# Designing a nanobody against Immunity protein 7

The target is Immunity protein 7 of a polymorphic toxin system from Actinomycetes.

Target sequence: MFEYHGWVTVQHSASDESDAQLEGAYRAAEDIVRSLMSGRGLADIRIVNGVAQVHLAGFLNRRGCEGEEVIDSFCGIGTVAPGSYGMMYIRDDEDRSGLGNEFQVLVMRQGVTAVVRDTHLSPCIPMIEDDF

Starting nanobody, numbered sequentially along the chain: EVQLVESGGGVVQPGGSLRLSCAASGFTISSYGMSWVRQAPGKGPEWVSWITGKLNNKFYADSVKGRFTISRDNSKNTLYLQMNSLRPEDTALYYCARDFIEREGEPFKYSSQGTLVTVSS

Predicted complex (target, then binder):
């Protein structure tokens, strides 16, 4: 199982941006979000109280190409809109580095994404093998 | 050690074409999103194009849509930008970057030094 829950506030610049720059950042982020809408998860972008917001959520059988694309796309929003901030909780019970019982958190600040350890939901309680 | 080395810049007339290359070492190019960014004289950085790692979805700034094509060759670990129908406003320093998830102890961004593209009549 691969699950993810996240959001991004889309901005061209954290402080000083023109209306044209913000509009360009929104359109670029919208193109990325639209590319995810053919997948099995939720991918949405909208204006909320004058702020561009991206929402990503899904619960996939495996990370696979779709899960990797979601992760890439979260990071890519930061590239095309370099003032953006947000976060995404992810869990991969098949994690190759042995983190299958933990959430990892992707944190975006000024368009740059970093991984941090989750201290609130990890270790995860449910064991996957009990679902036979 | 992660490195990105670009080539293919130069001087070209309006309407001309150039192909930029970005050779990667120290990582597998297909595992990461990759981007081209440009910086015109006296301006801030502007993203040009972005390609995703697994599905090769390709994205372009409005100013270059239909003229530029991003691609990569995984067997050569190399990213490309094919630039057609070049205009004077495309004059800039072009560099490639790995989009990334920062990890503890790793630099959070890798980019090349840049190659100058000059479009002049």
């Amino acid at each position: 199982m691969f699950e993810y829950h996240g959001w991004v506030t889309v901005q061209h610049s954290a402080s000083d941006e023109s209306d044209a720059q913000l509009e360009g950042a929104y359109r670029a982020a919208e193109d990325i979000v639209r590319s995810l809408m053919s997948g099995r998860g939720l991918a949405d972008i909208r204006i909320v109280n004058g702020v561009a917001q991206v929402h990503l959520a899904g619960f996939l059988n495996r990370r696979g190409c779709e899960g990797e694309e979601v992760i890439d796309s979260f990071c890519g929003i930061g590239t095309v809109a370099p003032g953006s901030y947000g976060m995404m909780y992810i869990r991969d019970d098949e994690d190759r580095s042995g983190l299958g019982n933990e959430f990892q958190v992707l944190v975006m600040r000024q368009g740059v994404t970093a991984v941090v350890r989750d201290t609130h939901l990890s270790p995860c309680i449910p064991m996957i093998e009990d679902d036979f | 050690e992660v490195q990105l080395v670009e080539s293919g810049g130069g001087v070209v007339q309006p309407g001309g074409s150039l192909r930029l290359s970005c050779a990667a070492s120290g990582f597998t190019i297909s595992s990461y999103g990759m981007s081209w960014v440009r910086q015109a004289p006296g301006k801030g950085p502007e993203w040009v194009s972005w390609i995703t790692g697994k599905l090769n979805n390709k994205f372009y700034a409005d100013s270059v849509k239909g003229r530029f094509t991003i691609s990569r060759d995984n067997s050569k670990n190399t990213l490309y930008l094919q630039m057609n129908s070049l205009r004077p406003e495309d004059t800039a320093l072009y560099y490639c970057a790995r989009d990334f998830i920062e990890r503890e102890g790793e630099p959070f961004k890798y980019s090349s030094q840049g190659t100058l593209v000059t479009v002049s009549s």

All structures and effects described here are computed predictions, untested by experiment.

## The binder's CDR loops

Problem: What does T52H + F100L + E102Y, spanning the binder's CDR2 and CDR3 loops, do to the starting design?

Solution: It is predicted to impair binding severely. Binder T52 originally packs against target E69 and hydrogen-bonds to it, while binder F100 and E102 only graze the target. The mutant cannot be placed reliably, so the starting design remains the template, the best design so far.

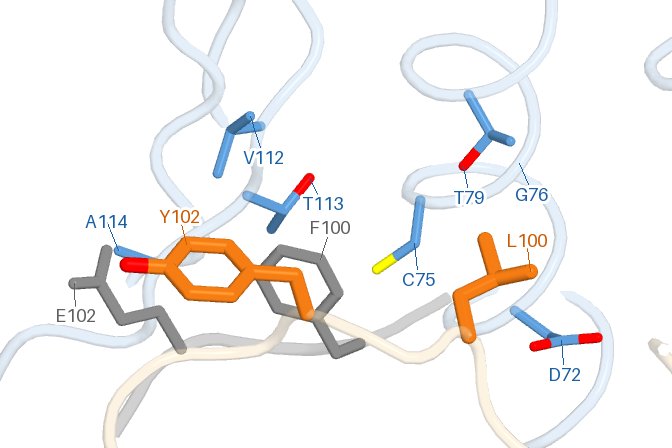
Binder edits F100L + E102Y near target C75, T79 and T113, with old side chains gray, new ones orange and target residues blue. Dashes in these pictures mark polar contacts in a single prediction; the text follows the consensus of the predictions, so the two can differ.

Problem: How does T52Y + E102T + F108L fare?

Solution: It underperforms badly in silico and is discarded. It replaces both the threonine bonded to target E69 and the phenylalanine resting on target V112. Without a trustworthy complex, neither change can be singled out.

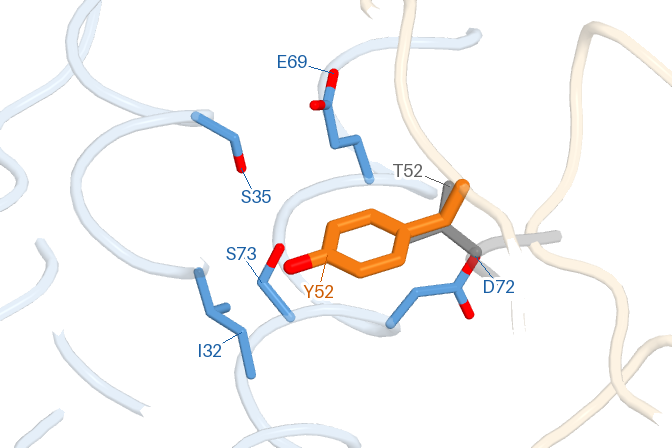
Binder edit T52Y among target S35, E69 and D72.

Problem: What about G33E + D99K + F100S, in CDR1 and CDR3?

Solution: It is predicted to be strongly deleterious. Binder K99 keeps a hydrogen bond to target T79 but loses the packing there, and binder W47 leaves target A28. The new E33 presses against target D72, which glycine only brushed. Repulsion between these acids may outweigh the packing gained elsewhere.

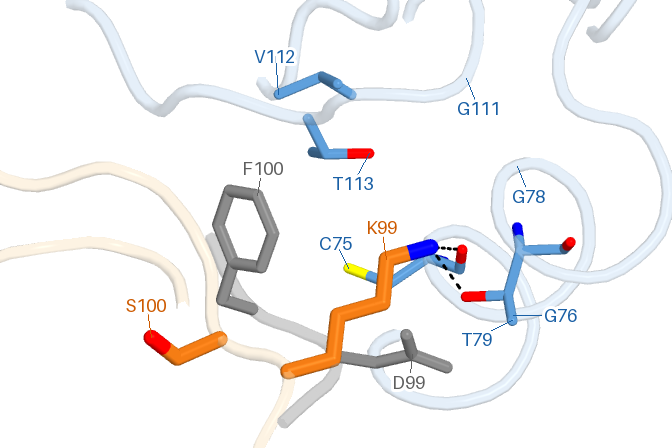
Binder edits D99K + F100S near target C75, T79 and T113.

Problem: What happens with T52K + E102Y?

Solution: Predicted binding weakens sharply, and no dependable pose emerges. Lysine could in principle pair with target E69, but its long side chain may not fit where threonine sits.

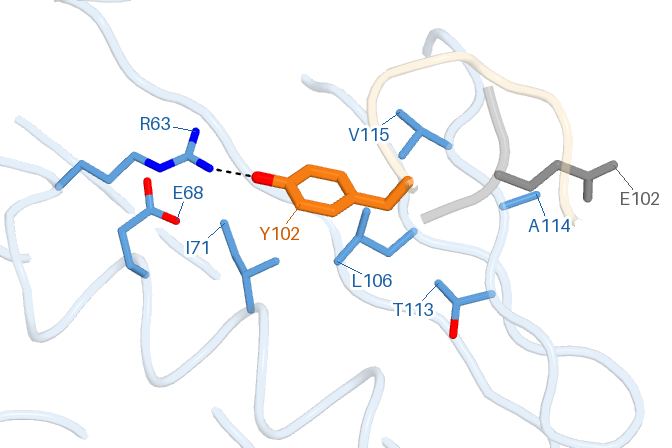
Binder edit E102Y beside target T113, A114 and V115.

## CDR2 and the target's helices

Problem: How does N57W + F59L + D99T compare with the template?

Solution: It falls far behind in silico. In the template, binder N57 hydrogen-bonds to target E69, binder F59 lies against target D31, I32 and S35, and binder D99 bonds to target T79. The edits put all these helix contacts at risk, and the mutant's placement is uncertain.

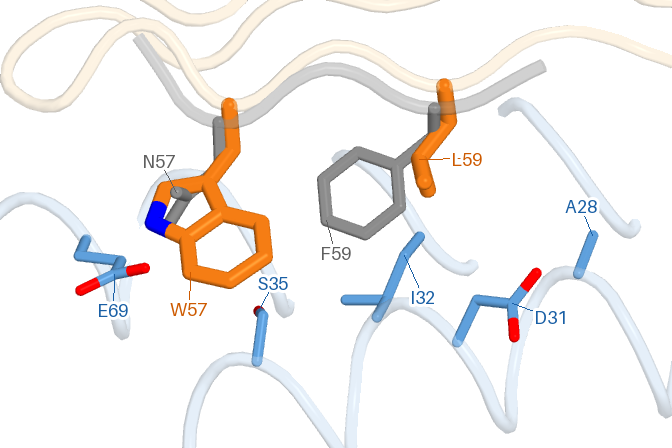
Binder edits N57W + F59L near target D31, I32, S35 and E69.

Problem: What is the effect of G53L + K54G?

Solution: The pair is predicted to impair binding greatly. Binder G53 makes a backbone hydrogen bond to target D72, and binder K54 leans on target C65 and E68. Leucine may crowd the loop while glycine removes packing, though there is no reliable structure to confirm this.

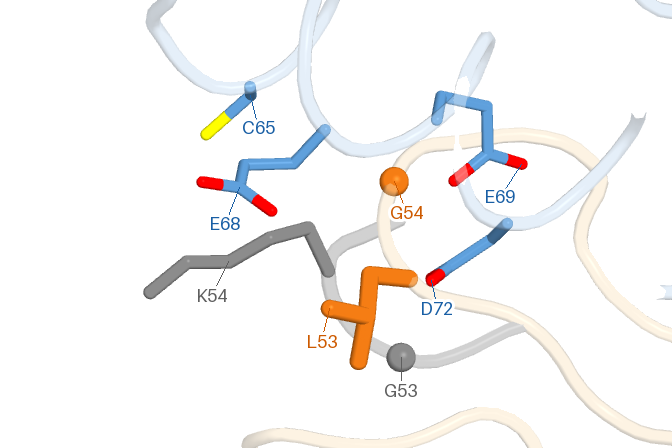
Binder edits G53L + K54G, laid onto the template's pose, near target C65, E68, E69 and D72.

Problem: What does G53S + N57K do?

Solution: It is predicted to be beneficial and becomes the template. Binder S53 keeps the backbone bond to target D72 and adds another through its small hydroxyl side chain. Binder K57 trades asparagine's bond to target E69 for one to the backbone of target S35, while binder K54 gains a backbone bond to E69. Hydrogen-bond donors and positive charge plausibly suit this acidic patch, but neither edit is tested alone.

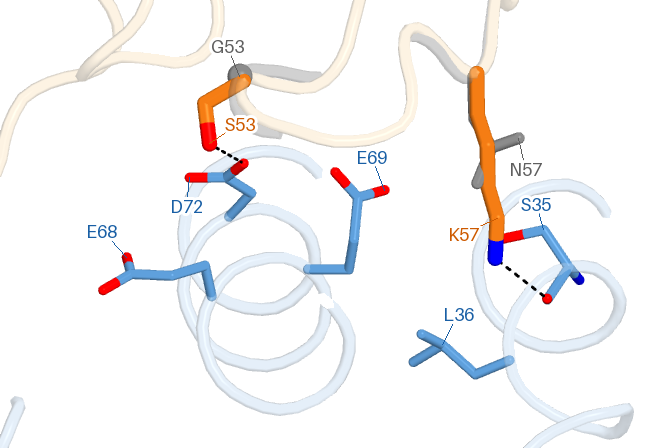
Binder edits G53S + N57K with target S35, E69 and D72.

Problem: What follows from S35R + K57D in the binder?

Solution: The mutant is predicted to be highly deleterious and has no credible pose. The binder's own S35 only skims target T79, and arginine may be too large there. Aspartate at 57 replaces the lysine bonded to the target backbone and would bring negative charge near target E69.

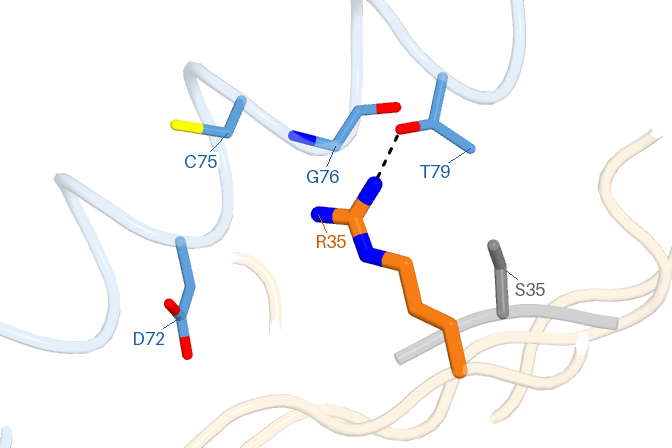
Binder edit S35R facing target D72, C75, G76 and T79.

Problem: How does K54T + K57S + F59Y perform?

Solution: It underperforms heavily in silico, with no settled placement. The shorter side chains may fail to reach target C65 and E68 from position 54, or target S35 from 57. Tyrosine also adds a hydroxyl to an already packed ring.

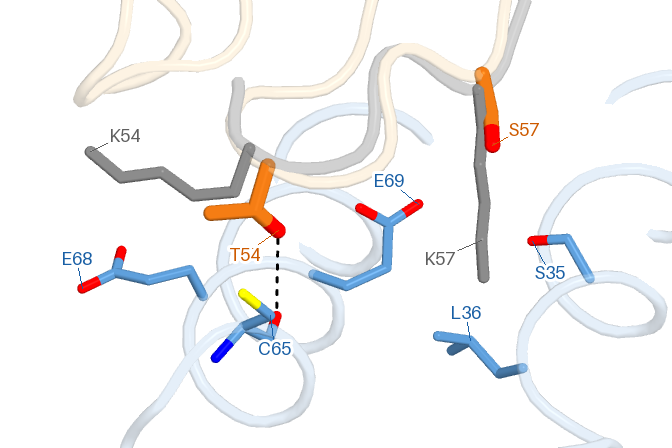
Binder edits K54T + K57S near target S35, C65, E68 and E69.

Problem: What about T52Y + L55A + F59M?

Solution: It is predicted to weaken binding substantially. Binder Y52 hydrogen-bonds to target S35 instead of E69, binder positions 54 and 55 lose their backbone bonds to E69, and M59 lacks phenylalanine's contact with target S35. The salt bridge from binder D62 to target R27 also goes. Gains elsewhere, including a bridge from binder K57 to target E69, apparently do not compensate.

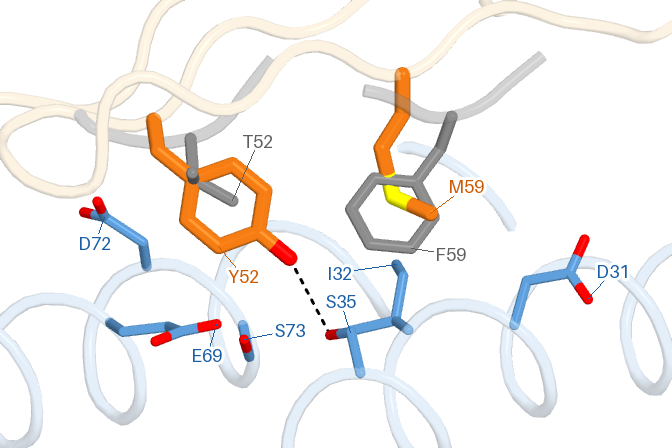
Binder edits T52Y + F59M among target D31, I32, S35, E69 and D72.

Problem: What does S53G + L55K + N56G change?

Solution: It is predicted to impair binding markedly, although binder K55 and K57 both form salt bridges with target E69. Position 53 loses its side-chain bond to target D72, and binder positions 52 and 55 lose their earlier hydrogen bonds to E69. The added glycines may also loosen the loop, so charge pairing alone seems insufficient.

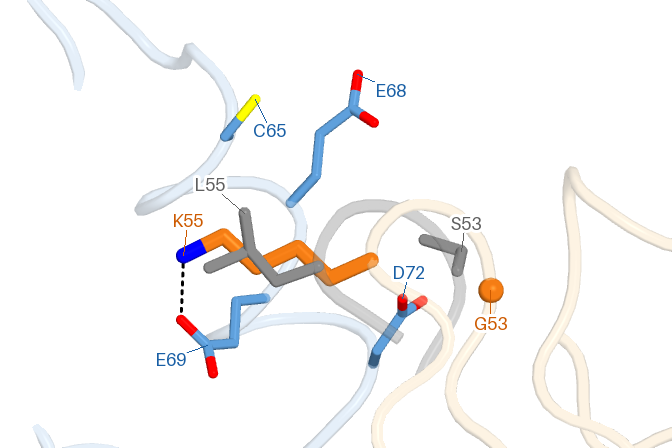
Binder edits S53G + L55K beside target E68, E69 and D72.

## The acidic helix and the strand from V112 to V115

Problem: How does T52I + F100K + R103Y fare?

Solution: It outperforms the template in silico and is carried forward. Binder I52 gives up threonine's hydrogen bond but packs against target E69 and D72, while binder K57 bridges to E69. Binder Y103 rests on target V115, where arginine had no lasting contact, and K100 remains peripheral. Some contacts fade, including the backbone bond from binder S53 to target D72. Isoleucine branches near the backbone like threonine, so it may fit where histidine, tyrosine and lysine do not, though the credit cannot be divided among the edits.

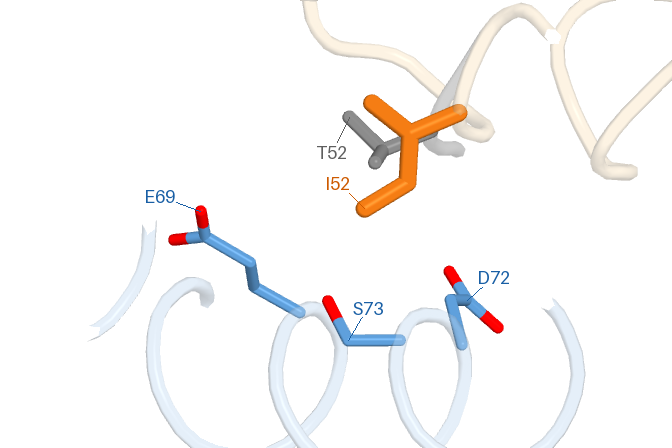
Binder edit T52I next to target E69, D72 and S73.

Problem: What is the effect of K54R + L55G + E102Y?

Solution: It is predicted to strengthen binding and becomes the new template. Binder K54 has by now no steady contact, whereas R54 touches target C65 and forms a salt bridge with E69. Binder G55 gives up leucine's packing on target E69, but binder N56 gains a hydrogen bond there. Binder Y102 keeps glutamate's backbone bonds to target T113 and V115, and its packing moves from target A114 to V112. E102Y also appears in earlier losing mutants, so its value may depend on the accompanying edits.

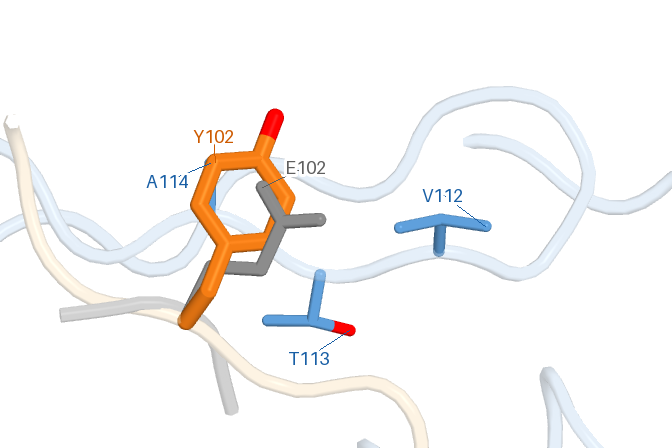
Binder edit E102Y along target V112, T113 and A114.

Problem: What happens with W50S + K57S + Y102I?

Solution: It is predicted to be severely deleterious, and no convincing complex forms. Binder W50 spans target I32, D72, G76 and T79, a surface serine is unlikely to cover. The edits also remove the lysine bridging to target E69 and the ring lying on target V112.

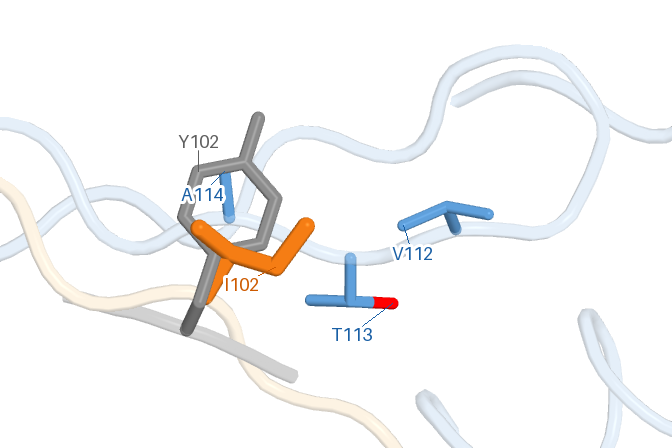
Binder edit Y102I along target V112, T113 and A114.

Problem: How does K57A + F59M compare?

Solution: It underperforms by a wide margin in silico and cannot be positioned with confidence. Alanine cannot reproduce lysine's bonds to target S35 and E69, and flexible methionine may cover target D31, I32 and S35 less well than a flat ring.

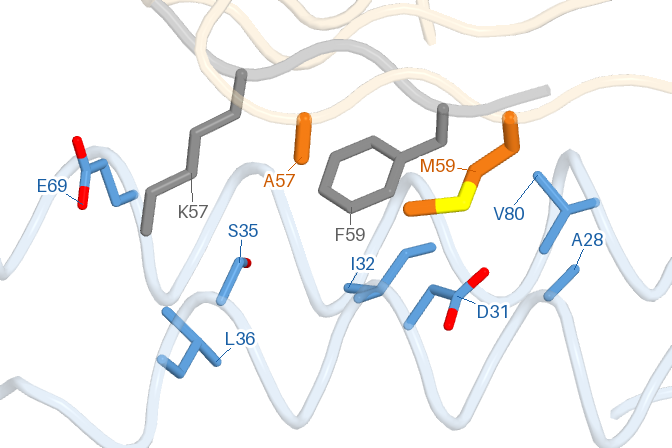
Binder edits K57A + F59M near target D31, I32, S35 and E69.

## The whole interface

The best design carries T52I + G53S + K54R + L55G + N57K + F100K + E102Y + R103Y. It far outperforms the start in silico, with a confidently predicted interface.

Final sequence: EVQLVESGGGVVQPGGSLRLSCAASGFTISSYGMSWVRQAPGKGPEWVSWIISRGNKKFYADSVKGRFTISRDNSKNTLYLQMNSLRPEDTALYYCARDKIYYEGEPFKYSSQGTLVTVSS

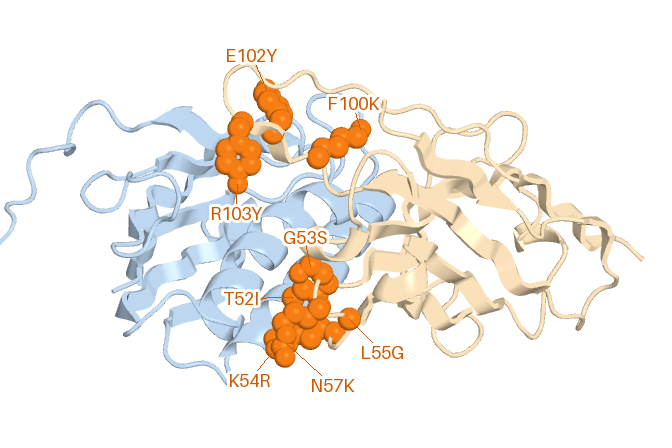
The final complex, with the target pale blue, the binder pale orange and side chains that differ from the start as orange spheres.

At target E69 and D72, the predictions favor a compact branched residue at binder position 52, serine at 53, a hydrogen-bond donor at 56, and long positive side chains at 54 and 57. They keep the binder's aromatic W47, W50 and F59 against the helices, supported by binder D99 bonding to target T79 and by salt bridges from binder D62 and K65 to target R27 and D31.

Along the target strand, they favor CDR3 backbone pairing with T113 and V115, with binder I101, Y102 and Y103 supplying hydrophobic packing.

They disfavor acids at binder positions 33 and 57, long or aromatic residues at 52, a shortened side chain at 57, and replacement of W50, F59 or D99. Since every mutant combines edits, these preferences are inferences from combinations.